Engineer: The target is the molybdopterin synthase catalytic subunit from a Verrucomicrobiota bacterium.

Target sequence: MKLFVQLSSDPIAPLPDAGDSTAGAVITFSGVVRDKEENHPITSLFYEAYHPMAEAQIRDIAQKLSNQHPCTSVEILHRLGHIQVGEASLWIRVKAPHRKEAFALLTQFLDRLKQDVPIWKTQPSQ

Starting minibinder: DEERREFRRIVEESSEELVEEMIKIDEEEMEEVFERLYRRLARRMEESPAERLYRRRARKLRRSFRGYAKIIMENVEEYAEKYKKRQ

In silico complex, binder last:
């Protein structure tokens, strides 16, 4: 299984897709900053991570989930710093032989990311 | 803010120390080293003004630190190799 993880302050640019003839399912997910947070209007959010724990846990979660739901690749980009409404904070691409494995990995990974990985968002002042 | 940046510094420094110490020891000693470093991290967090301001974050960070130690224990050779390359 190919695994790519990057946490960066740069705007997210989807990675080039080299293709995979063994993958019958490709799922792309984008987490996008919305115009409200905790019922308050916002124009941006600030994301921060605790290094190197955040990267290590993301890789460990993805690897273990791929052992349970065989996938051919998982690519994870998480943007840090100030992110404007409408811009992506998270981008994930999962490739698997069939859709069941791809959806299972993606949905479980998103739950574990929220629960276990030391990445936080905060509201800047209006 | 200053409290948040200090909190981040404490946690990140402790995470680096965890790697340094755990890659040098036998599996039998890993638990003792982890518990010593965990207690040190917890004390540093309690002494920081950020603990009161970010209490829920502090709890999750302590859990994350324990989870990270487990990852290191499961991958000791990999972490040791990476550390030597940084020398």
């Amino acid at each position: 299984m190919k695994l790519f993880v990057q946490l960066s302050s740069d705007p997210i640019a989807p990675l080039p897709d080299a293709g995979d003839s063994t993958a019958g399912a490709v799922i792309t997910f984008s987490g996008v900053v919305r115009d409200k947070e905790e019922n308050h209007p916002i124009t941006s959010l600030f994301y921060e991570a605790y290094h190197p724990m955040a990267e290590a846990q993301i890789r460990d979660i993805a690897q273990k989930l791929s052992n349970q739901h065989p996938c051919t690749s998982v690519e994870i980009l998480h943007r840090l710093g100030h992110i404007q409404v409408g811009e992506a904070s998270l981008w994930i691409r999962v490739k698997a032989p069939h859709r069941k494995e791809a959806f299972a990995l993606l949905t479980q990974f998103l739950d574990r990311l929220k629960q276990d990985v030391p990445i936080w968002k905060t509201q800047p002042s209006q | 803010d200053e409290e948040r940046r200090e909190f981040r510094r404490i946690v990140e420094e402790s995470s680096e120390e965890l790697v340094e110490e755990m890659i040098k020891i036998d599996e039998e000693e890993m638990e003792e080293v982890f518990e010593r470093l965990y207690r040190r991290l917890a004390r540093r967090m309690e002494e920081s003004p950020a603990e009161r301001l970010y209490r829920r974050r502090a709890r999750k960070l302590r859990r994350s630190f324990r989870g990270y130690a487990k990852i290191i224990m499961e991958n000791v050779e990999e972490y040791a190799e990476k550390y030597k390359k940084r020398q």

Analyst: All structures and binding changes here are predicted and scored by computer, not measured experimentally.

Engineer: What does p.Arg57Phe do in the binder's helix 3?

Analyst: It scores far above the starting design and becomes the parent. Arg57 forms a salt bridge with target Glu48, hydrogen-bonds to Tyr50 and lies against Tyr50 and Trp120. Phenylalanine drops the polar links and rests on target Trp120 and Thr122, while binder Phe7 gains contact with target Tyr50 and Trp120. Aromatic packing may outweigh the lost bonds in this setting.

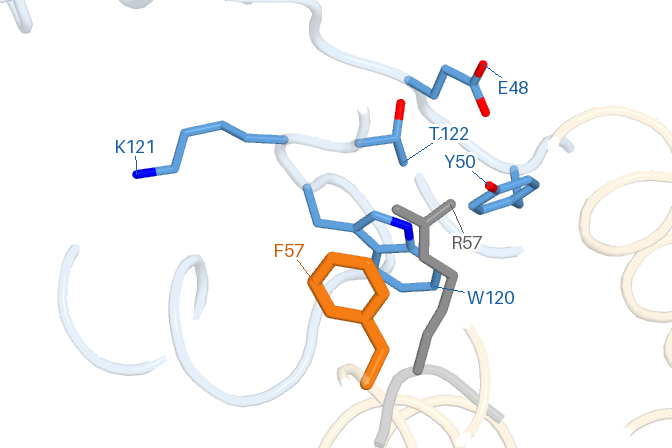
The p.Arg57Phe site, with the old side chain gray, the new one orange, and target residues including Glu48, Tyr50 and Trp120 blue. Each close-up shows one of several predicted models, with close polar atoms joined by dashes; a bond that most other predictions lack is treated as absent in the text.

Engineer: And p.Arg8Lys/p.Phe65Ala?

Analyst: That variant scores far below the parent. In the parent, Arg8 engages target Glu48, Ala49 and Tyr50, and Phe65 covers target Met53. The variant cannot be placed reliably, so its contacts are unknown, and this pairing cannot separate the mutations.

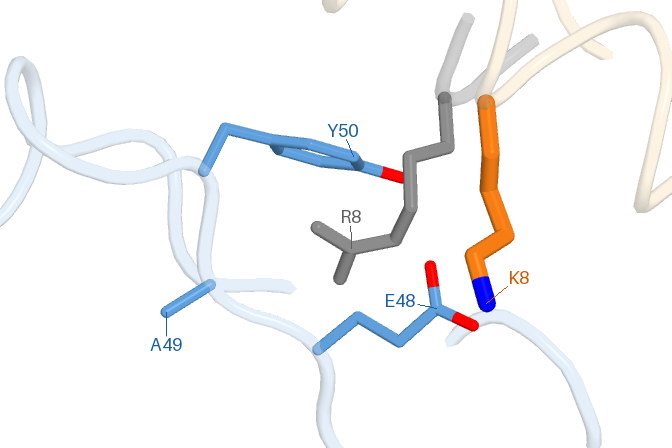
The p.Arg8Lys mutation overlaid on the parent's pose, beside target Glu48, Ala49 and Tyr50.

Engineer: What about p.Lys84Arg?

Analyst: It scores about level, so the parent stays. Neither side chain at this helix 4 position makes lasting contact with the target.

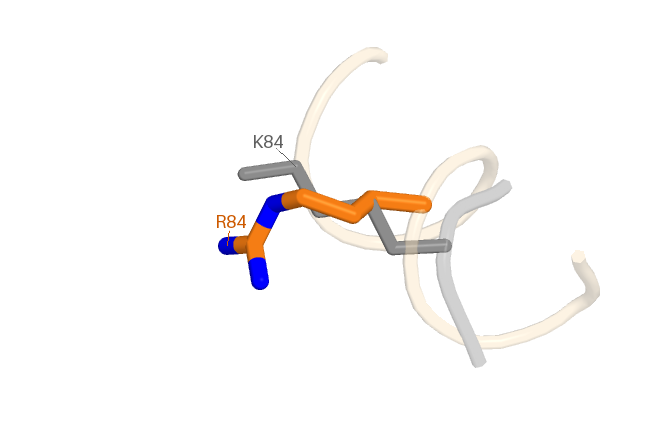
The p.Lys84Arg site, with no target residue close enough to draw.

Engineer: How does p.Tyr68Phe fare?

Analyst: The score is essentially unchanged. The ring still lies on target Met53 and Ala56 and adds Pro52, though binder Lys60 loses some contacts. The hydroxyl appears dispensable, but the parent keeps tyrosine.

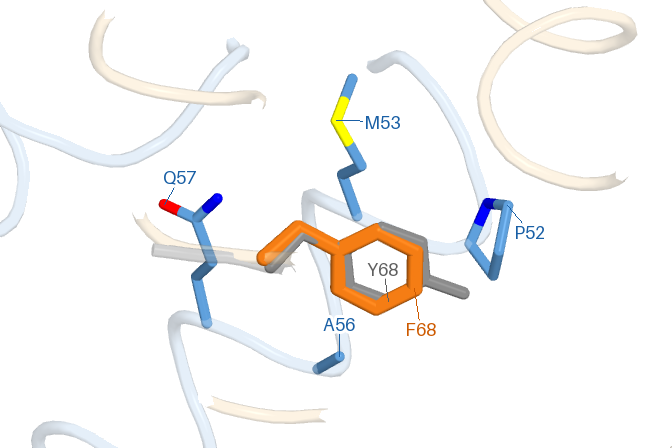
The p.Tyr68Phe mutation beside target Pro52, Met53 and Ala56.

Engineer: What happens with p.Ser64Gln?

Analyst: It is inferior by the score. Serine hydrogen-bonds to the backbone of target Asp116 and sits against Pro118. The longer glutamine bonds to the Val117 backbone instead, and binder Arg4 loses target Phe46 and Glu48. A short polar side chain may fit this spot better.

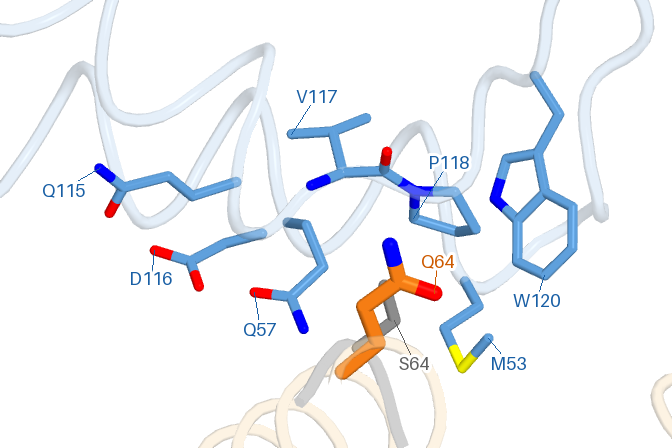
The p.Ser64Gln mutation with target Gln57, Asp116, Val117 and Pro118.

Engineer: And p.Arg4Leu, in helix 1?

Analyst: It roughly ties with the parent and is not kept. Arginine touches target Phe46 and pairs with Glu48, whereas leucine only grazes Glu48 and Tyr50. That salt bridge seems to add little, perhaps because binder Arg8 also pairs with the same glutamate.

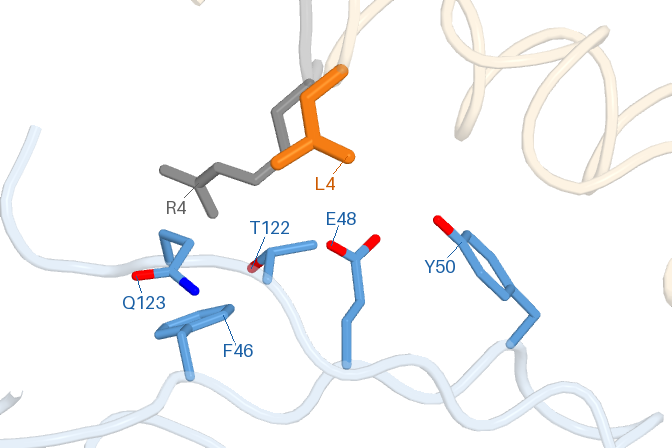
The p.Arg4Leu mutation near target Phe46, Glu48 and Tyr50.

Engineer: What does p.Arg56Phe give?

Analyst: A score far below the parent's. Arg56, in helix 3, forms a salt bridge with target Glu38, which phenylalanine cannot do. Losing that charge pair may be the cause, but the variant has no trustworthy placement to check against.

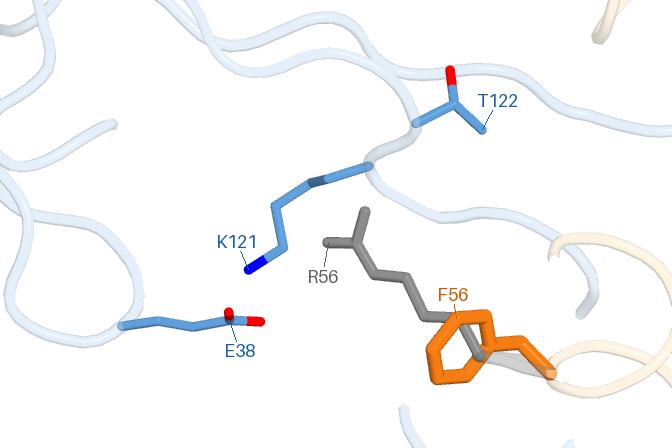
The p.Arg56Phe mutation overlaid on the parent's pose, near target Glu38, Lys121 and Thr122.

Engineer: How about p.Ile71Ala?

Analyst: By the score, it is greatly inferior. Isoleucine leans on Gln57 and Asp60 in a target helix, while alanine scarcely reaches Asp60. Even polar residues offer carbon surfaces to pack against, and a methyl group is probably too small to cover them.

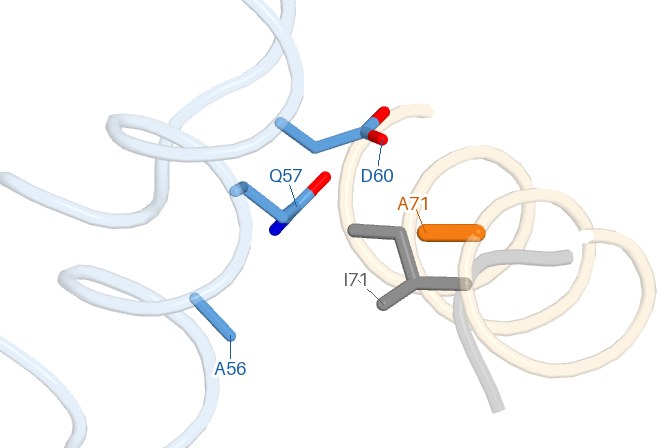
The p.Ile71Ala mutation facing target Ala56, Gln57 and Asp60.

Engineer: And p.Met30Ala, in helix 2?

Analyst: This scores above the parent and replaces it, carrying p.Arg57Phe along. Neither methionine nor alanine touches the target consistently, so the contacts do not explain the gain.

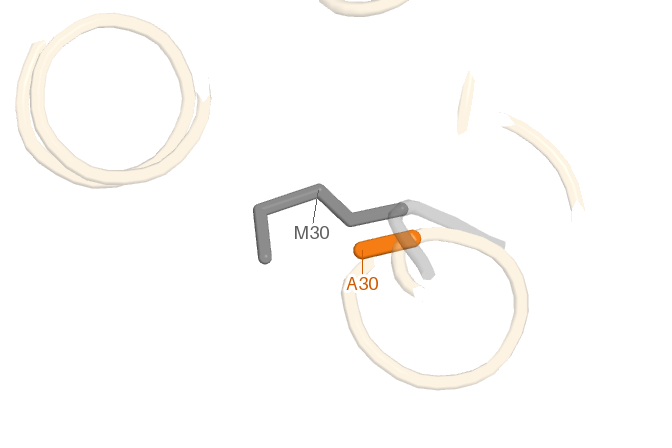
The p.Met30Ala site, with no target residue within drawing range.

Engineer: What comes of p.Lys85Glu?

Analyst: The score hardly moves, and the parent stands. The charge reverses at a helix 4 position with no stable target contact before or after.

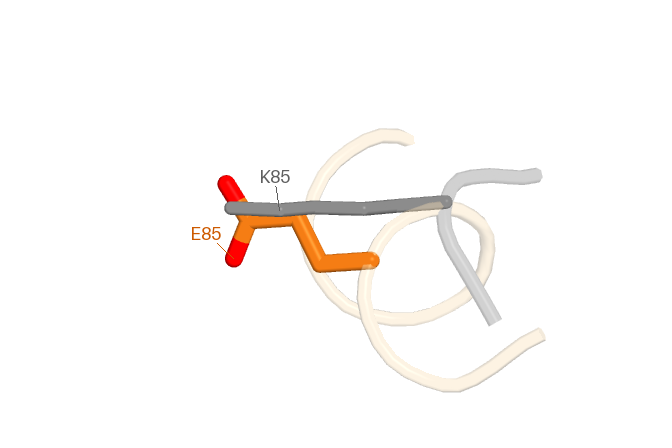
The p.Lys85Glu site, with no target residue nearby to show.

Engineer: What about p.Glu51Arg/p.Gly67Ala?

Analyst: The pair scores on a par with the parent and is not carried forward. Both lie in helix 3, where position 51 has no persistent target contact and position 67 only brushes target Gln57, before and after. Binder Lys60 loses its bonds to the target backbone at Lys114 and Val117 without evident cost.

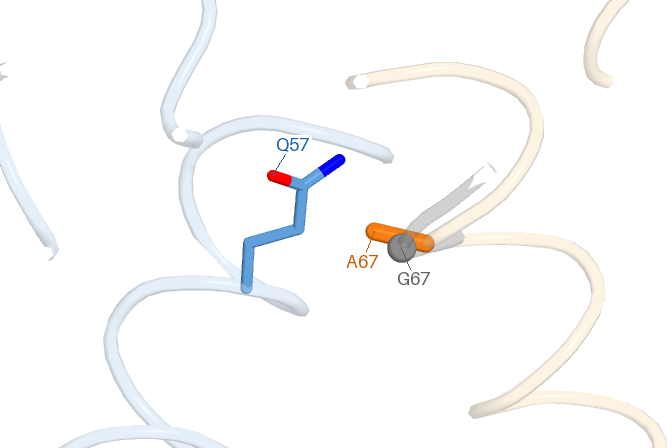
The p.Gly67Ala mutation beside target Gln57.

Engineer: And p.Glu51Arg/p.Phe57Arg?

Analyst: It is superior by the score and becomes the parent. Restored Arg57 regains its salt bridge to target Glu48 and hydrogen bond to Tyr50, keeping Trp120 but leaving Thr122. Binder Arg51 makes no steady contact. Since phenylalanine scores far above arginine in the starting design, the preference at 57 may depend on the surrounding sequence. Neither mutation can take the credit alone.

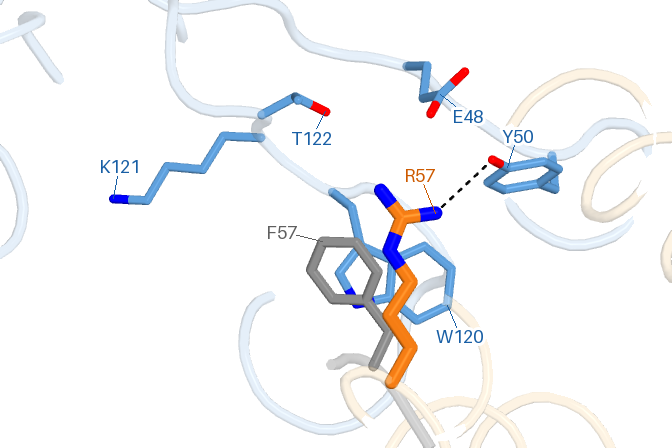
The p.Phe57Arg mutation among target Glu48, Tyr50, Trp120 and Thr122.

Engineer: What does p.Arg8Lys do by itself?

Analyst: It scores much like the parent, which stays. Lysine loses the salt bridge to target Glu48 but still touches it, and retains the Tyr50 contact and Ala49 backbone bond. This points to p.Phe65Ala as the likelier cause of the earlier pair's large drop, although the parent differs.

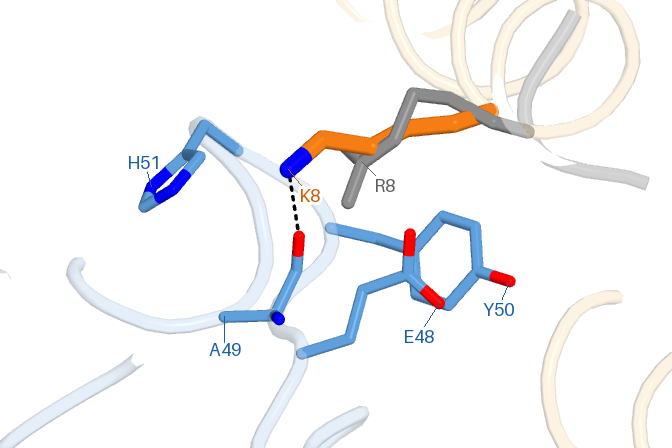
The p.Arg8Lys mutation with target Glu48, Ala49, Tyr50 and His51.

Engineer: How does p.Val11His/p.Arg57Tyr compare?

Analyst: About even, so it is not adopted. Where valine touches only target Tyr50, histidine also reaches Met53 and hydrogen-bonds to Trp120. Tyrosine stays on target Trp120 and exchanges arginine's links to Glu48 and Tyr50 for packing and a backbone bond at Lys121. Gains and losses may cancel.

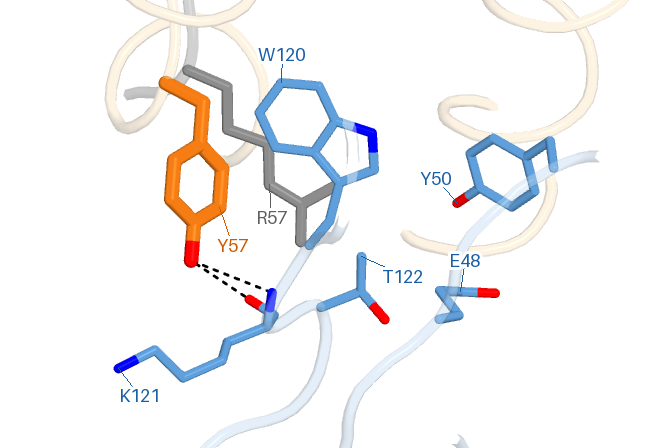
The p.Arg57Tyr mutation near target Glu48, Tyr50, Trp120 and Lys121.

Engineer: And p.Arg57Asn/p.Leu61Val?

Analyst: That scores below the parent. Both smaller side chains still meet target Trp120, but asparagine lacks arginine's bonds to Glu48 and Tyr50. Losing them without an aromatic ring in exchange may hurt, though valine, which suits helices less than leucine, could also contribute.

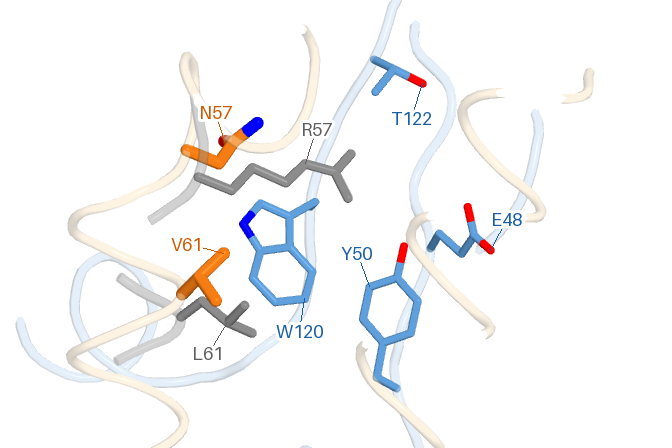
The p.Arg57Asn/p.Leu61Val mutations beside target Glu48, Tyr50 and Trp120.

Engineer: What about p.Lys60Arg/p.Leu61Phe?

Analyst: The variant is inferior to the parent by the score. Arginine preserves lysine's bonds to the target backbone at Lys114, Val117 and Ile119 but loses contact with Gln115. Both positions still touch target Trp120. Added bulk may be unfavorable, but such similar contacts explain little, and neither mutation is isolated.

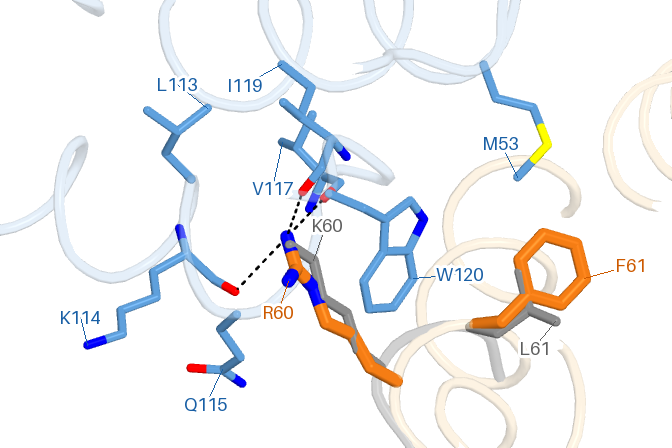
The p.Lys60Arg/p.Leu61Phe mutations with target Lys114, Gln115, Val117, Ile119 and Trp120.

Engineer: Which design is best overall?

Analyst: The one carrying p.Met30Ala/p.Glu51Arg, with position 57 back to arginine. It scores far above the start and its predicted interface is confident, yet neither changed residue steadily contacts the target.

Final sequence: DEERREFRRIVEESSEELVEEMIKIDEEEAEEVFERLYRRLARRMEESPARRLYRRRARKLRRSFRGYAKIIMENVEEYAEKYKKRQ

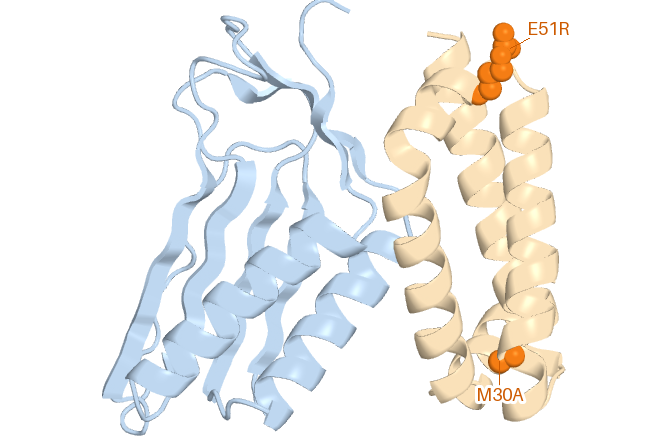
The final complex, with the target pale blue, the binder pale orange and the side chains changed by p.Met30Ala/p.Glu51Arg as orange spheres.

Engineer: So what does this target want from a binder?

Analyst: The predictions favor an interface built on binder helices 1 and 3. Hydrophobic Phe7 and Val11 cover target Tyr50, and Leu61 meets target Trp120. Aromatic rings at binder 65 and 68 cover target Met53, while a bulky aliphatic residue at 71 reaches target Gln57 and Asp60.

Around that packing, they favor arginine or lysine at binder 8 near target Glu48, and arginine at 56, which can pair with target Glu38. Binder Lys60 and the small Ser64 bond to backbone within the target's Lys114 to Ile119 stretch. Binder 57 takes arginine or an aromatic ring against target Trp120, depending on context.

They disfavor glutamine at binder 64, alanine at 71, phenylalanine at 56 and probably alanine at 65, as well as shrinking 57 and 61 together or enlarging 60 and 61 together.